User: An exposed strand edge offers backbone hydrogen bonds, but the side chains around it mix greasy, aromatic and charged groups. How does a small protein satisfy them all? My target is an aliphatic amidase from Pseudomonadota, possibly one domain of it, and I have a 63-residue minibinder.

Target: MNNPRKHFGIAALQLQLAEADNLELLLQRIQKTKLRFPWVRMVVLPELALRGVGVQHARELPSPEEQAFCRSARELGIWLVPGSMYEKCGSAVFNTTPVINPDGEVVARYRKIYPFLPYEKGVTGGDQFVVFDIPEVGRFGVSICYDMWFPETTRALTWLGAEIIIHPTKTDTIDRIDELSIVRASAITNQCYVVDVNSCGAQGVGRSIVVGPEGETVHEASVDEEIIAFEVDLDKVQRVRERGMKGLGQTLKSFRDGKVRYPQYEQGAESAALQKLGVLKVPD

Starting binder: MSRNYEGYRRYRVRIDDGDDEETGTLYVNPDNEQVVLVFDGIAIVAPSIELIEKEFISIEPLD

A model of the two together, with the target as the first chain:
């Protein structure tokens, strides 16, 4: 006997982007995607899709560009995670992902917690995790690129109830192989979907990837421009968390019920081993 | 061959996209019948071929 499964359509846009104003290109690609795939309910763009790297691009939010994304989401009736953009807030700059609902409202803004210092000198790390609810669908989390290199980041989103992690990234180096491994491991250990969206061309090496809650690769894109249209199955997330993959590995239940005290979770904890490391260097 | 599709059944498809005809590759997961249709910078992942086959003009095995 089949019960309807909760399915939610997402399009991840692996785009060739410039280190320049991409707004009109992005708006056109969002619209084209929704018109081509009317069943898609969320569109996701890569990290720093709007203007690329550079603190000089920072704008106070709300900005005209963010408002243009909001109008697009409203006109198309979709959720929009338009990658990220640099946000100016007083003297600080953040790498910020707005989450926009189908009414064109910004319901959350996530600030990248771990800026990637070779490329993000002058960017301040955020200090809040962001999850958001899509009514009758489920809870989504947001992380950006380097954030997922820290297992604590993804586990915190899971602790907050995220079943699907939206993960904009911008990677133009051979490190992409390592990132793909991190994404798969994160999906496996947290029994969640990860939607990892990278740019391509000069600004990224492509290979965006969607991984399901059993660690299965739903799809890995090529190195060229690609629209990945897919559905996430929220009932599958619940089943995998409840039963484990093929009846094995109920990792979140084990984590919940475990009696071990993790030293790094204690308030004010310090690691003698990590204290011996040199200062965090910012390459010239 | 992409490692994402190891073990999948492969088909060549022709797709009627309104005024245009496109050629793509359809991958079918033998374990759960999930399909991936790849063409012209688009990947469509669906739980079954029935959800996307209305767009096909023809389908031929590749393996």

Expert: Every structure and binding effect here is computed, not measured. The binder's fourth strand lies along the target's edge, with Gly41, Ala43 and Val45 making backbone hydrogen bonds to target Ile227 and Ala229. Target Val218, His219 and Phe230 lie on one side, and Arg36 and Phe37 on the other. Each trial is compared with the parent, the best design so far.

User: Is the Ile42→Trp version a better binder than the start?

Expert: No, they are predicted to be on par. Ile42 rests against target Phe37, and tryptophan also reaches Lys32, Thr33 and Ile227. The wider contact brings no clear benefit, so the parent stays.

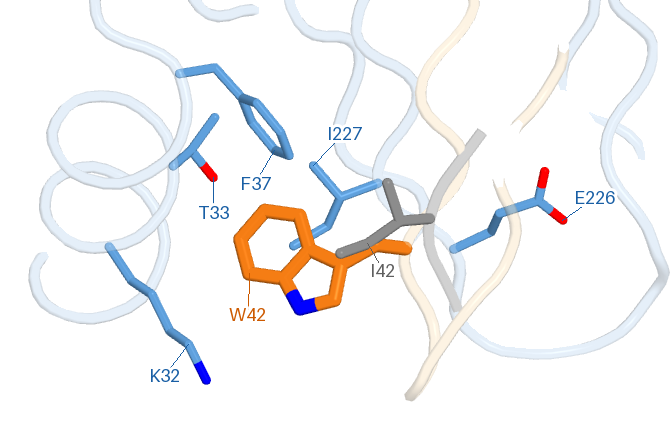
Ile42→Trp, with the old side chain gray, the new one orange, and target residues including Lys32, Thr33, Phe37 and Ile227 blue. Throughout, dashed lines are the polar contacts of just the one model drawn; a bond that most other predictions lack is treated as absent in the text.

User: What does Ala43→Leu/Ile44→Leu do to affinity?

Expert: It lowers predicted affinity. The binder sits differently: position 43 pairs with target Glu225 and Ile227 instead of Ile227 and Ala229, and leaves His219. Leu44 keeps target Phe37 and adds Arg36 and Ile227. The altered pairing may be the cost, though either mutation could cause it.

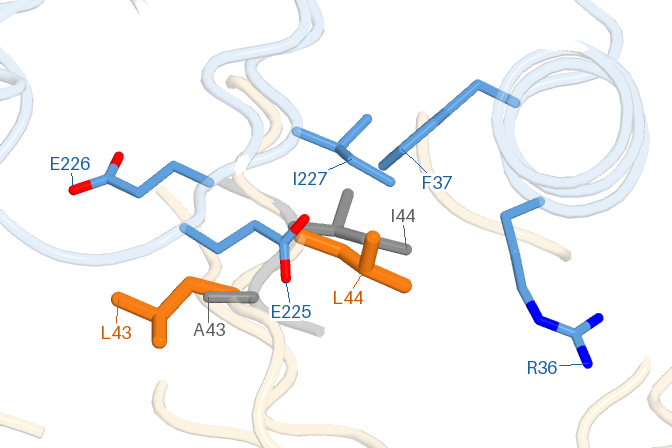
Ala43→Leu/Ile44→Leu near target Arg36, Phe37, Glu225 and Ile227, with the old binder laid onto the new pose.

User: Would Tyr5→Arg/Ile42→Gly/Ile44→Arg/Glu55→Gln bind any differently from the parent?

Expert: Yes, more weakly in the prediction, and with no reliable placement. In the parent, Tyr5 hydrogen-bonds to target His219, both isoleucines touch Phe37, and binder Glu55 forms a salt bridge with Arg36. All these side chains change together, so none can be singled out.

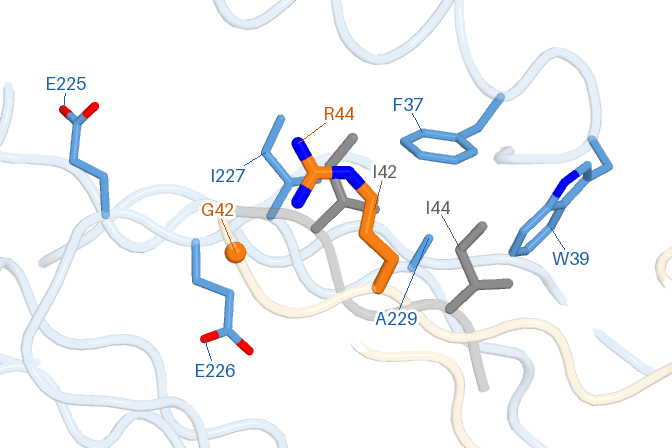
Ile42→Gly/Ile44→Arg overlaid on the parent's pose, near target Phe37, Trp39 and Ile227.

User: Does Val45→Ile improve binding?

Expert: No, it is computed to be roughly neutral. Both residues nestle against target Val218, His219 and Phe230 and keep the backbone bond to Ala229. The extra carbon finds no new partner.

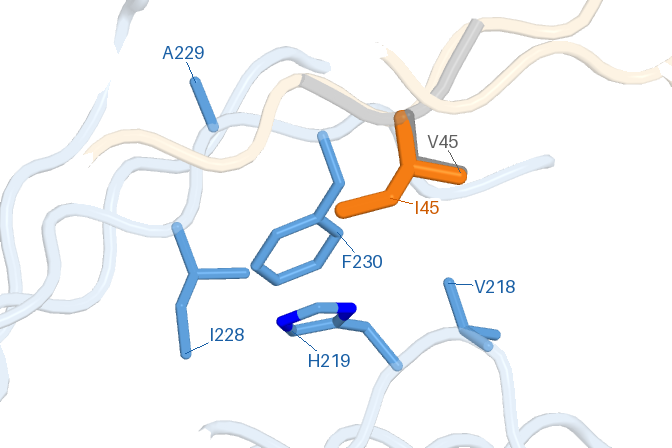
Val45→Ile beside target Val218, His219, Ala229 and Phe230.

User: Does Asn4→Asp/Gln34→Glu/Gly41→Ala/Ala43→Gly sacrifice binding strength?

Expert: Yes, predicted strength falls sharply, and no dependable binding arrangement emerges. In the parent, Asn4 hydrogen-bonds to target Glu220's backbone, binder Gln34 grazes Val218, and binder Gly41 and Ala43 pair with the edge. A flexible glycine at 43 could loosen the strand, and Asp4 could repel Glu220, but neither idea is tested separately.

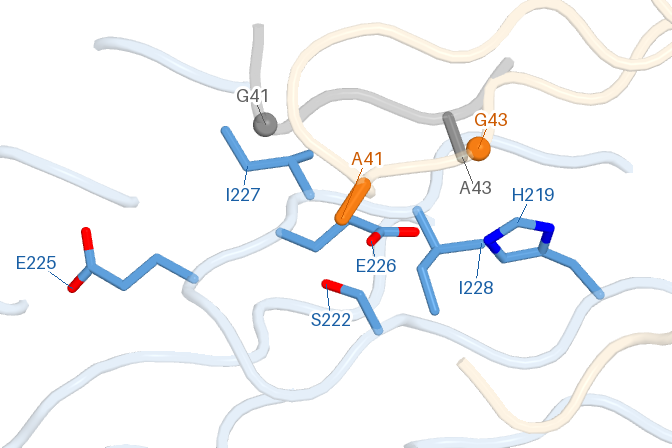
Gly41→Ala/Ala43→Gly overlaid on the parent's pose, near target His219, Glu226 and Ile227.

User: Does Ala43→Lys/Pro47→Ser show enhanced affinity over the parent?

Expert: No, modelled affinity is greatly diminished, and the binder's position becomes uncertain. Ala43 sits against target His219 and Glu226, while binder Pro47 has no lasting contact. Lysine may be too long for that spot, although losing proline could also relax its loop.

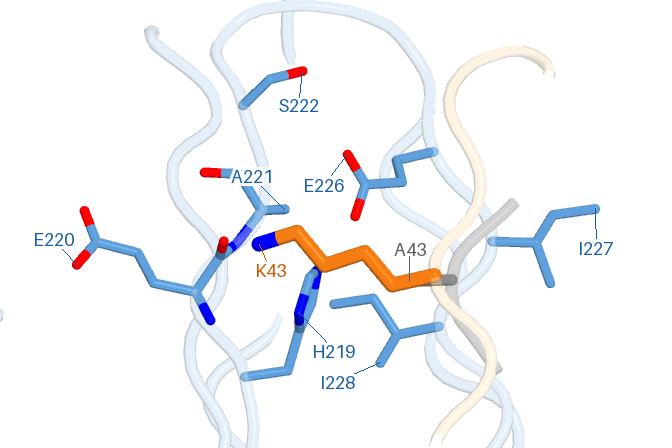
Ala43→Lys overlaid on the parent's pose, near target His219, Glu220 and Glu226.

User: Is Asn4→Leu/Ile42→Trp a better binder than the parent?

Expert: Yes, it is predicted to be better, and it becomes the parent. Leu4 gives up asparagine's hydrogen bond to target Glu220 and lies against Thr217, His219 and Glu220. Binder Trp42 extends beyond target Phe37 to Lys32, Thr33, Arg36 and Ile227. Since tryptophan alone is neutral, leucine's nonpolar packing probably matters, by itself or together with it.

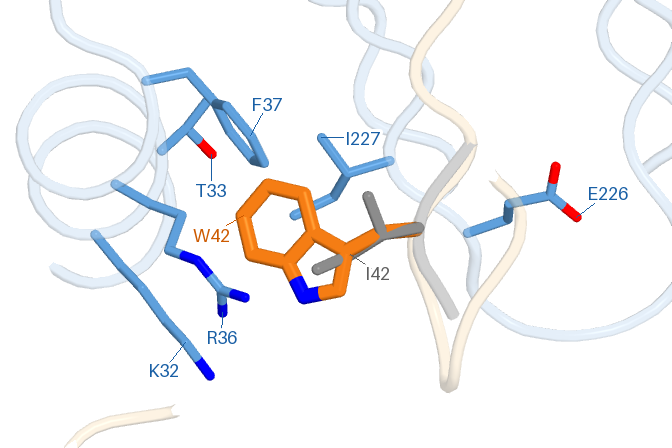
Ile42→Trp among target Lys32, Thr33, Arg36, Phe37 and Ile227.

User: What does Phe39→Tyr do to affinity?

Expert: Nothing meaningful; predicted affinity holds steady. Phenylalanine leans on target Arg36, whereas tyrosine hydrogen-bonds to it, and binder Tyr5 gains a bond to target Val218's backbone. New hydrogen bonds may only repay the cost of shedding water. The mutation is not kept.

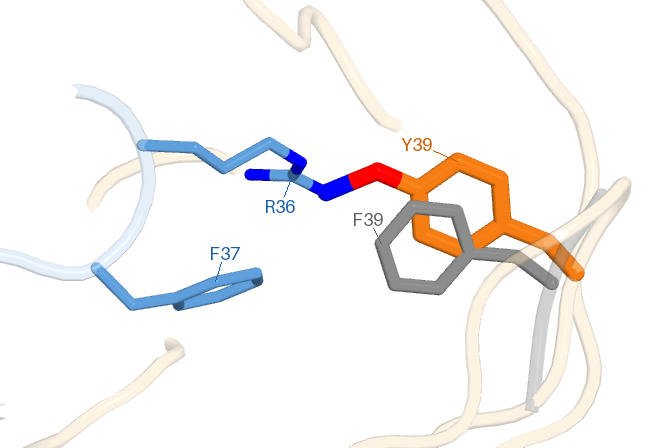
Phe39→Tyr beside target Arg36 and Phe37.

User: Would Val45→Ile make this parent bind any differently?

Expert: Yes, it is expected to bind more strongly, and Ile45 is carried forward. Its target partners remain Val218, His219, Phe230 and Ala229. Elsewhere, binder Tyr5 bonds to Val218's backbone and binder Pro47 meets target Glu231. The same mutation is neutral in the starting design, so its value seems to depend on its surroundings, perhaps on Leu4, which also touches His219.

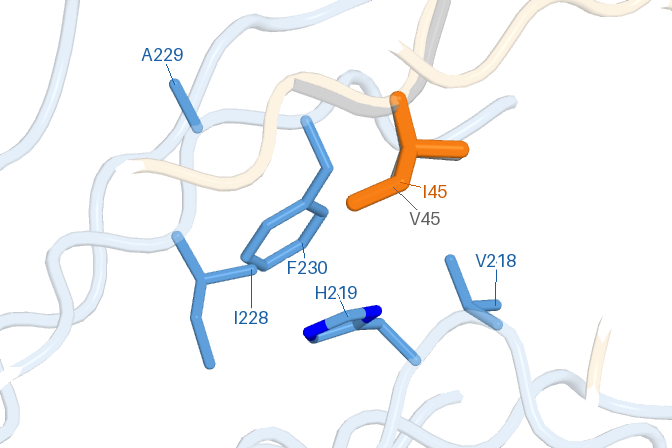
Val45→Ile with target Val218, His219, Ala229 and Phe230.

User: Does Ile15→Asp improve binding?

Expert: No, it makes predicted binding worse. Ile15 only brushes target Arg36, while aspartate forms a salt bridge with it. Binder Glu22 gains one too, but Glu55 loses its own. Aspartate is a poor strand former, so the harm may lie in the binder's first strand.

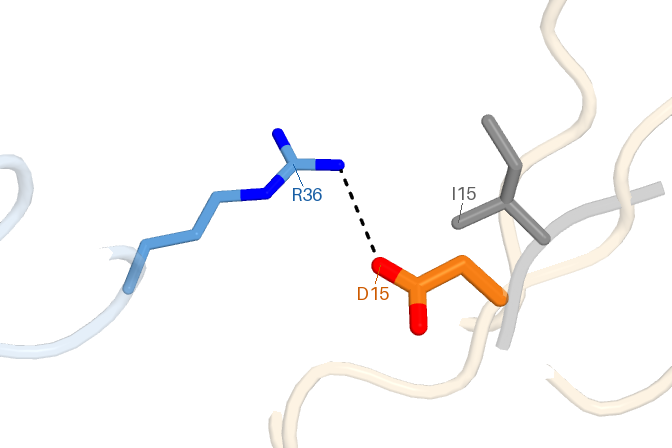
Ile15→Asp beside target Arg36.

User: Does Ile15→Trp/Ile45→Val sacrifice strength?

Expert: Yes, computed strength drops. Trp15 loses isoleucine's faint contact with target Arg36, and binder Val45 keeps target Val218 and Ala229 but leaves His219 and Phe230. Binder Ile44 also parts from target Trp39, and binder Pro47 from His7 and Glu231. Undoing Ile45 plausibly contributes, but Trp15 may as well.

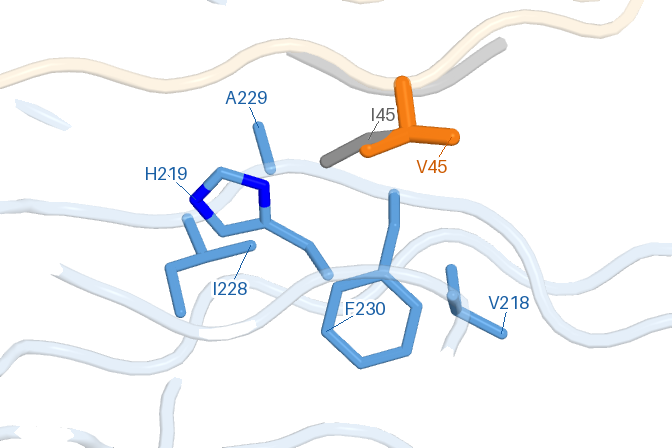
Ile45→Val beside target Val218, His219 and Phe230.

User: Does Phe39→Tyr show enhanced affinity now that the parent has Ile45?

Expert: No, predicted affinity is comparable, and the parent stays. Tyrosine adds a hydrogen bond to target Arg36 but leaves Phe37. Binder Trp42, Ile45 and Pro47 lose touch with target Thr33, Val218 and His7, respectively, so gains and losses may cancel.

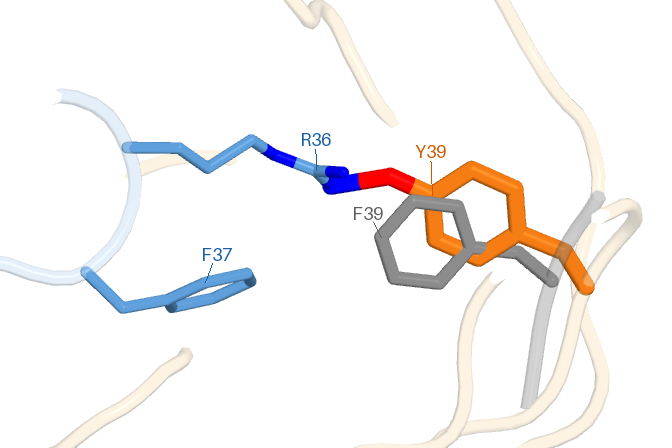
Phe39→Tyr with target Arg36 and Phe37.

User: Is Ala43→Gln/Ile44→Leu/Ile45→Asn/Glu55→Val a better binder?

Expert: No, it is predicted to be far poorer, with no trustworthy docked structure. The parent's Ala43 and Ile45 cover the target's His219 side, its Ile44 touches Phe37 and Trp39, and its Glu55 pairs with Arg36. Polar amides probably suit the nonpolar contacts at 43 and 45 badly, though the blame cannot be divided.

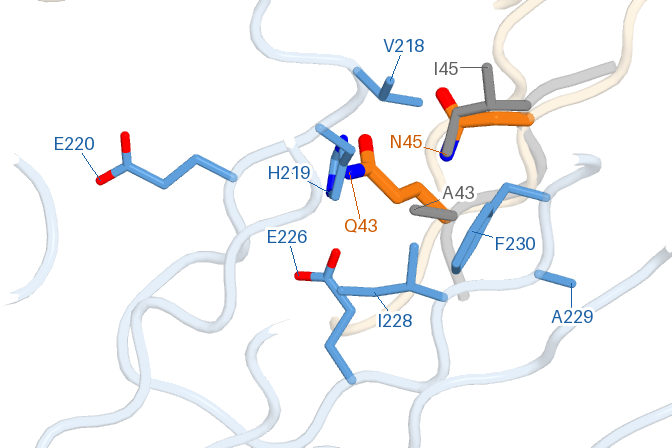
Ala43→Gln/Ile45→Asn overlaid on the parent's pose, near target Val218, His219, Glu226 and Phe230.

User: What does Tyr5→Ile/Asp17→Asn do to affinity?

Expert: It lowers modelled affinity steeply, and the binder cannot be placed with confidence. Tyr5 hydrogen-bonds to target His219 and Val218's backbone, which isoleucine's side chain cannot do. Binder Asp17 only skims target Arg36 in this parent, so tyrosine is the likelier loss, but removing the charge may count too.

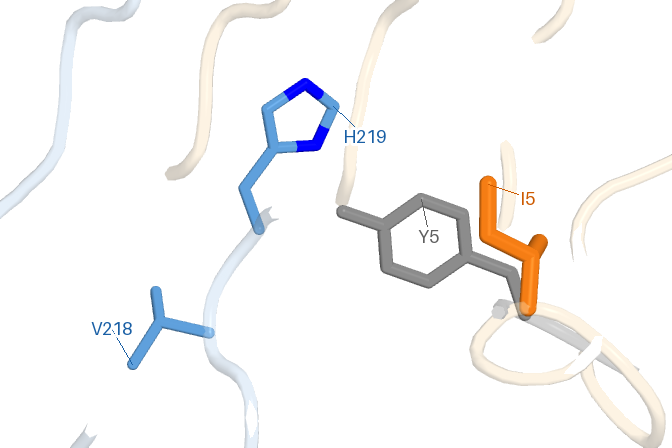
Tyr5→Ile overlaid on the parent's pose, beside target Val218 and His219.

User: Would Ala43→Leu alone bind any differently?

Expert: Yes, it is predicted to bind more weakly. Leucine keeps target His219 and the backbone bonds to Ile227 and Ala229, and adds Glu226, while binder Ile44 gains Ala229. These contacts do not explain the drop; crowding beside the paired strands is one possibility.

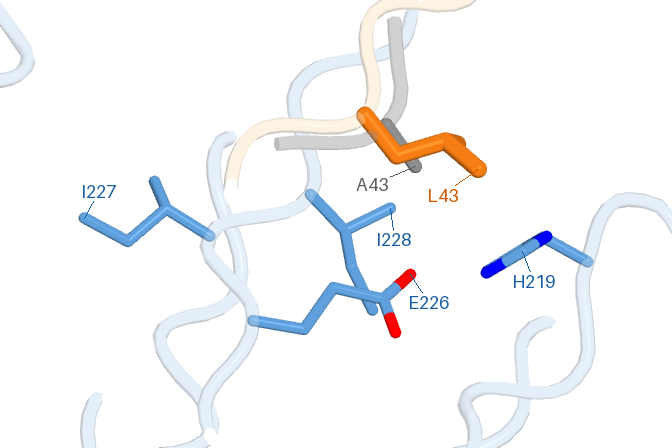
Ala43→Leu beside target His219, Glu226 and Ile227.

User: Does Ala43→Trp/Pro47→Lys improve binding?

Expert: No, predicted binding is far worse. Trp43 keeps alanine's contacts, adds target Ile228 and Glu226, and hydrogen-bonds to the latter. Binder Lys47 still touches target His7 but trades packing against Glu231 for a backbone hydrogen bond, and binder Asp16 gains one with Arg36. However, binder Ile45 loses target Val218 and Phe230, and binder Tyr5 loses its bond to Val218. Bulk at 43 may pry these neighbors away.

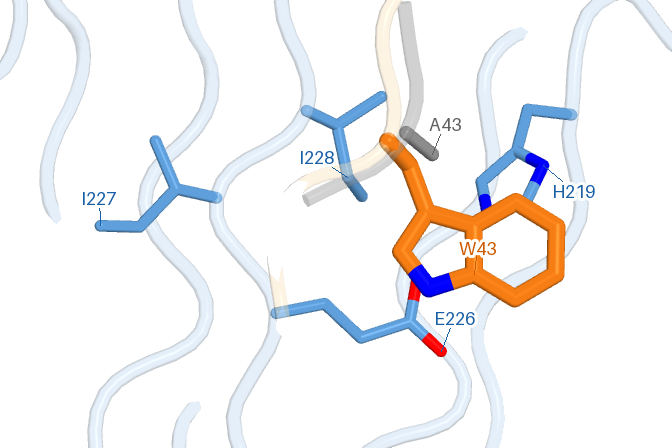
Ala43→Trp beside target His219, Glu226 and Ile228.

User: Does Phe39→Tyr/Ile44→Val/Leu51→Asp/Lys54→Met sacrifice strength?

Expert: No, predicted strength improves greatly, and all the mutations are kept. Met54 lies against target Phe37, where lysine has no steady contact, and binder Val44 retains Phe37 and Trp39. Binder Tyr39 trades ring packing for a hydrogen bond to target Arg36, while position 51 leaves target Glu231 and just reaches Trp39.

Nearby, binder Ile52 gains a backbone hydrogen bond to Trp39, and binder Pro47 leaves target His7. Arg36 now touches binder Asp17 and forms a salt bridge with Asp19 in place of Glu55. Better coverage of the target's aromatic loop may explain the gain, but no single mutation earns the credit, and Tyr39 alone is neutral.

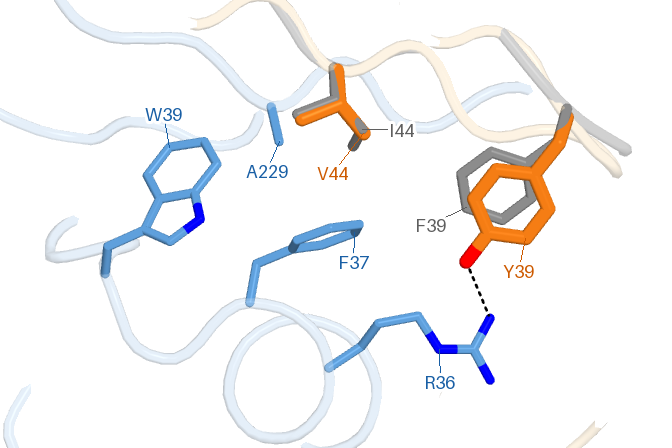
Phe39→Tyr/Ile44→Val near target Arg36, Phe37 and Trp39.

User: Which design is best overall?

Expert: That last one, predicted to bind far better than the start, with a confidently modelled interface. It carries Asn4→Leu/Phe39→Tyr/Ile42→Trp/Ile44→Val/Val45→Ile/Leu51→Asp/Lys54→Met.

Final binder: MSRLYEGYRRYRVRIDDGDDEETGTLYVNPDNEQVVLVYDGWAVIAPSIEDIEMEFISIEPLD

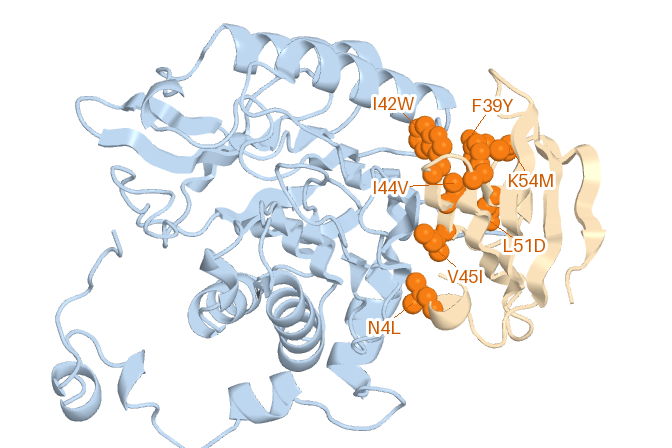
The final complex, with the target pale blue, the binder pale orange, and side chains that differ from the start as orange spheres.

User: What does this target want from a binder?

Expert: The predictions favor backbone pairing of binder positions 41, 43 and 45 with target Ile227 and Ala229, with a small alanine at 43. Around target Val218, His219 and Phe230, they favor nonpolar Ile45 and Leu4 alongside a hydrogen-bonding Tyr5.

On the other side, the favored design covers target Phe37 and Trp39 with hydrophobic residues at 42, 44 and 54, and meets Arg36 with binder Asp17, Asp19 and Tyr39, though these are supported only as a combination.

The predictions argue against enlarging Ala43 or putting aspartate at 15 and, less directly, against glycine at 43, a polar residue at 45 or losing Tyr5. They give no reason to add a contact or salt bridge for its own sake.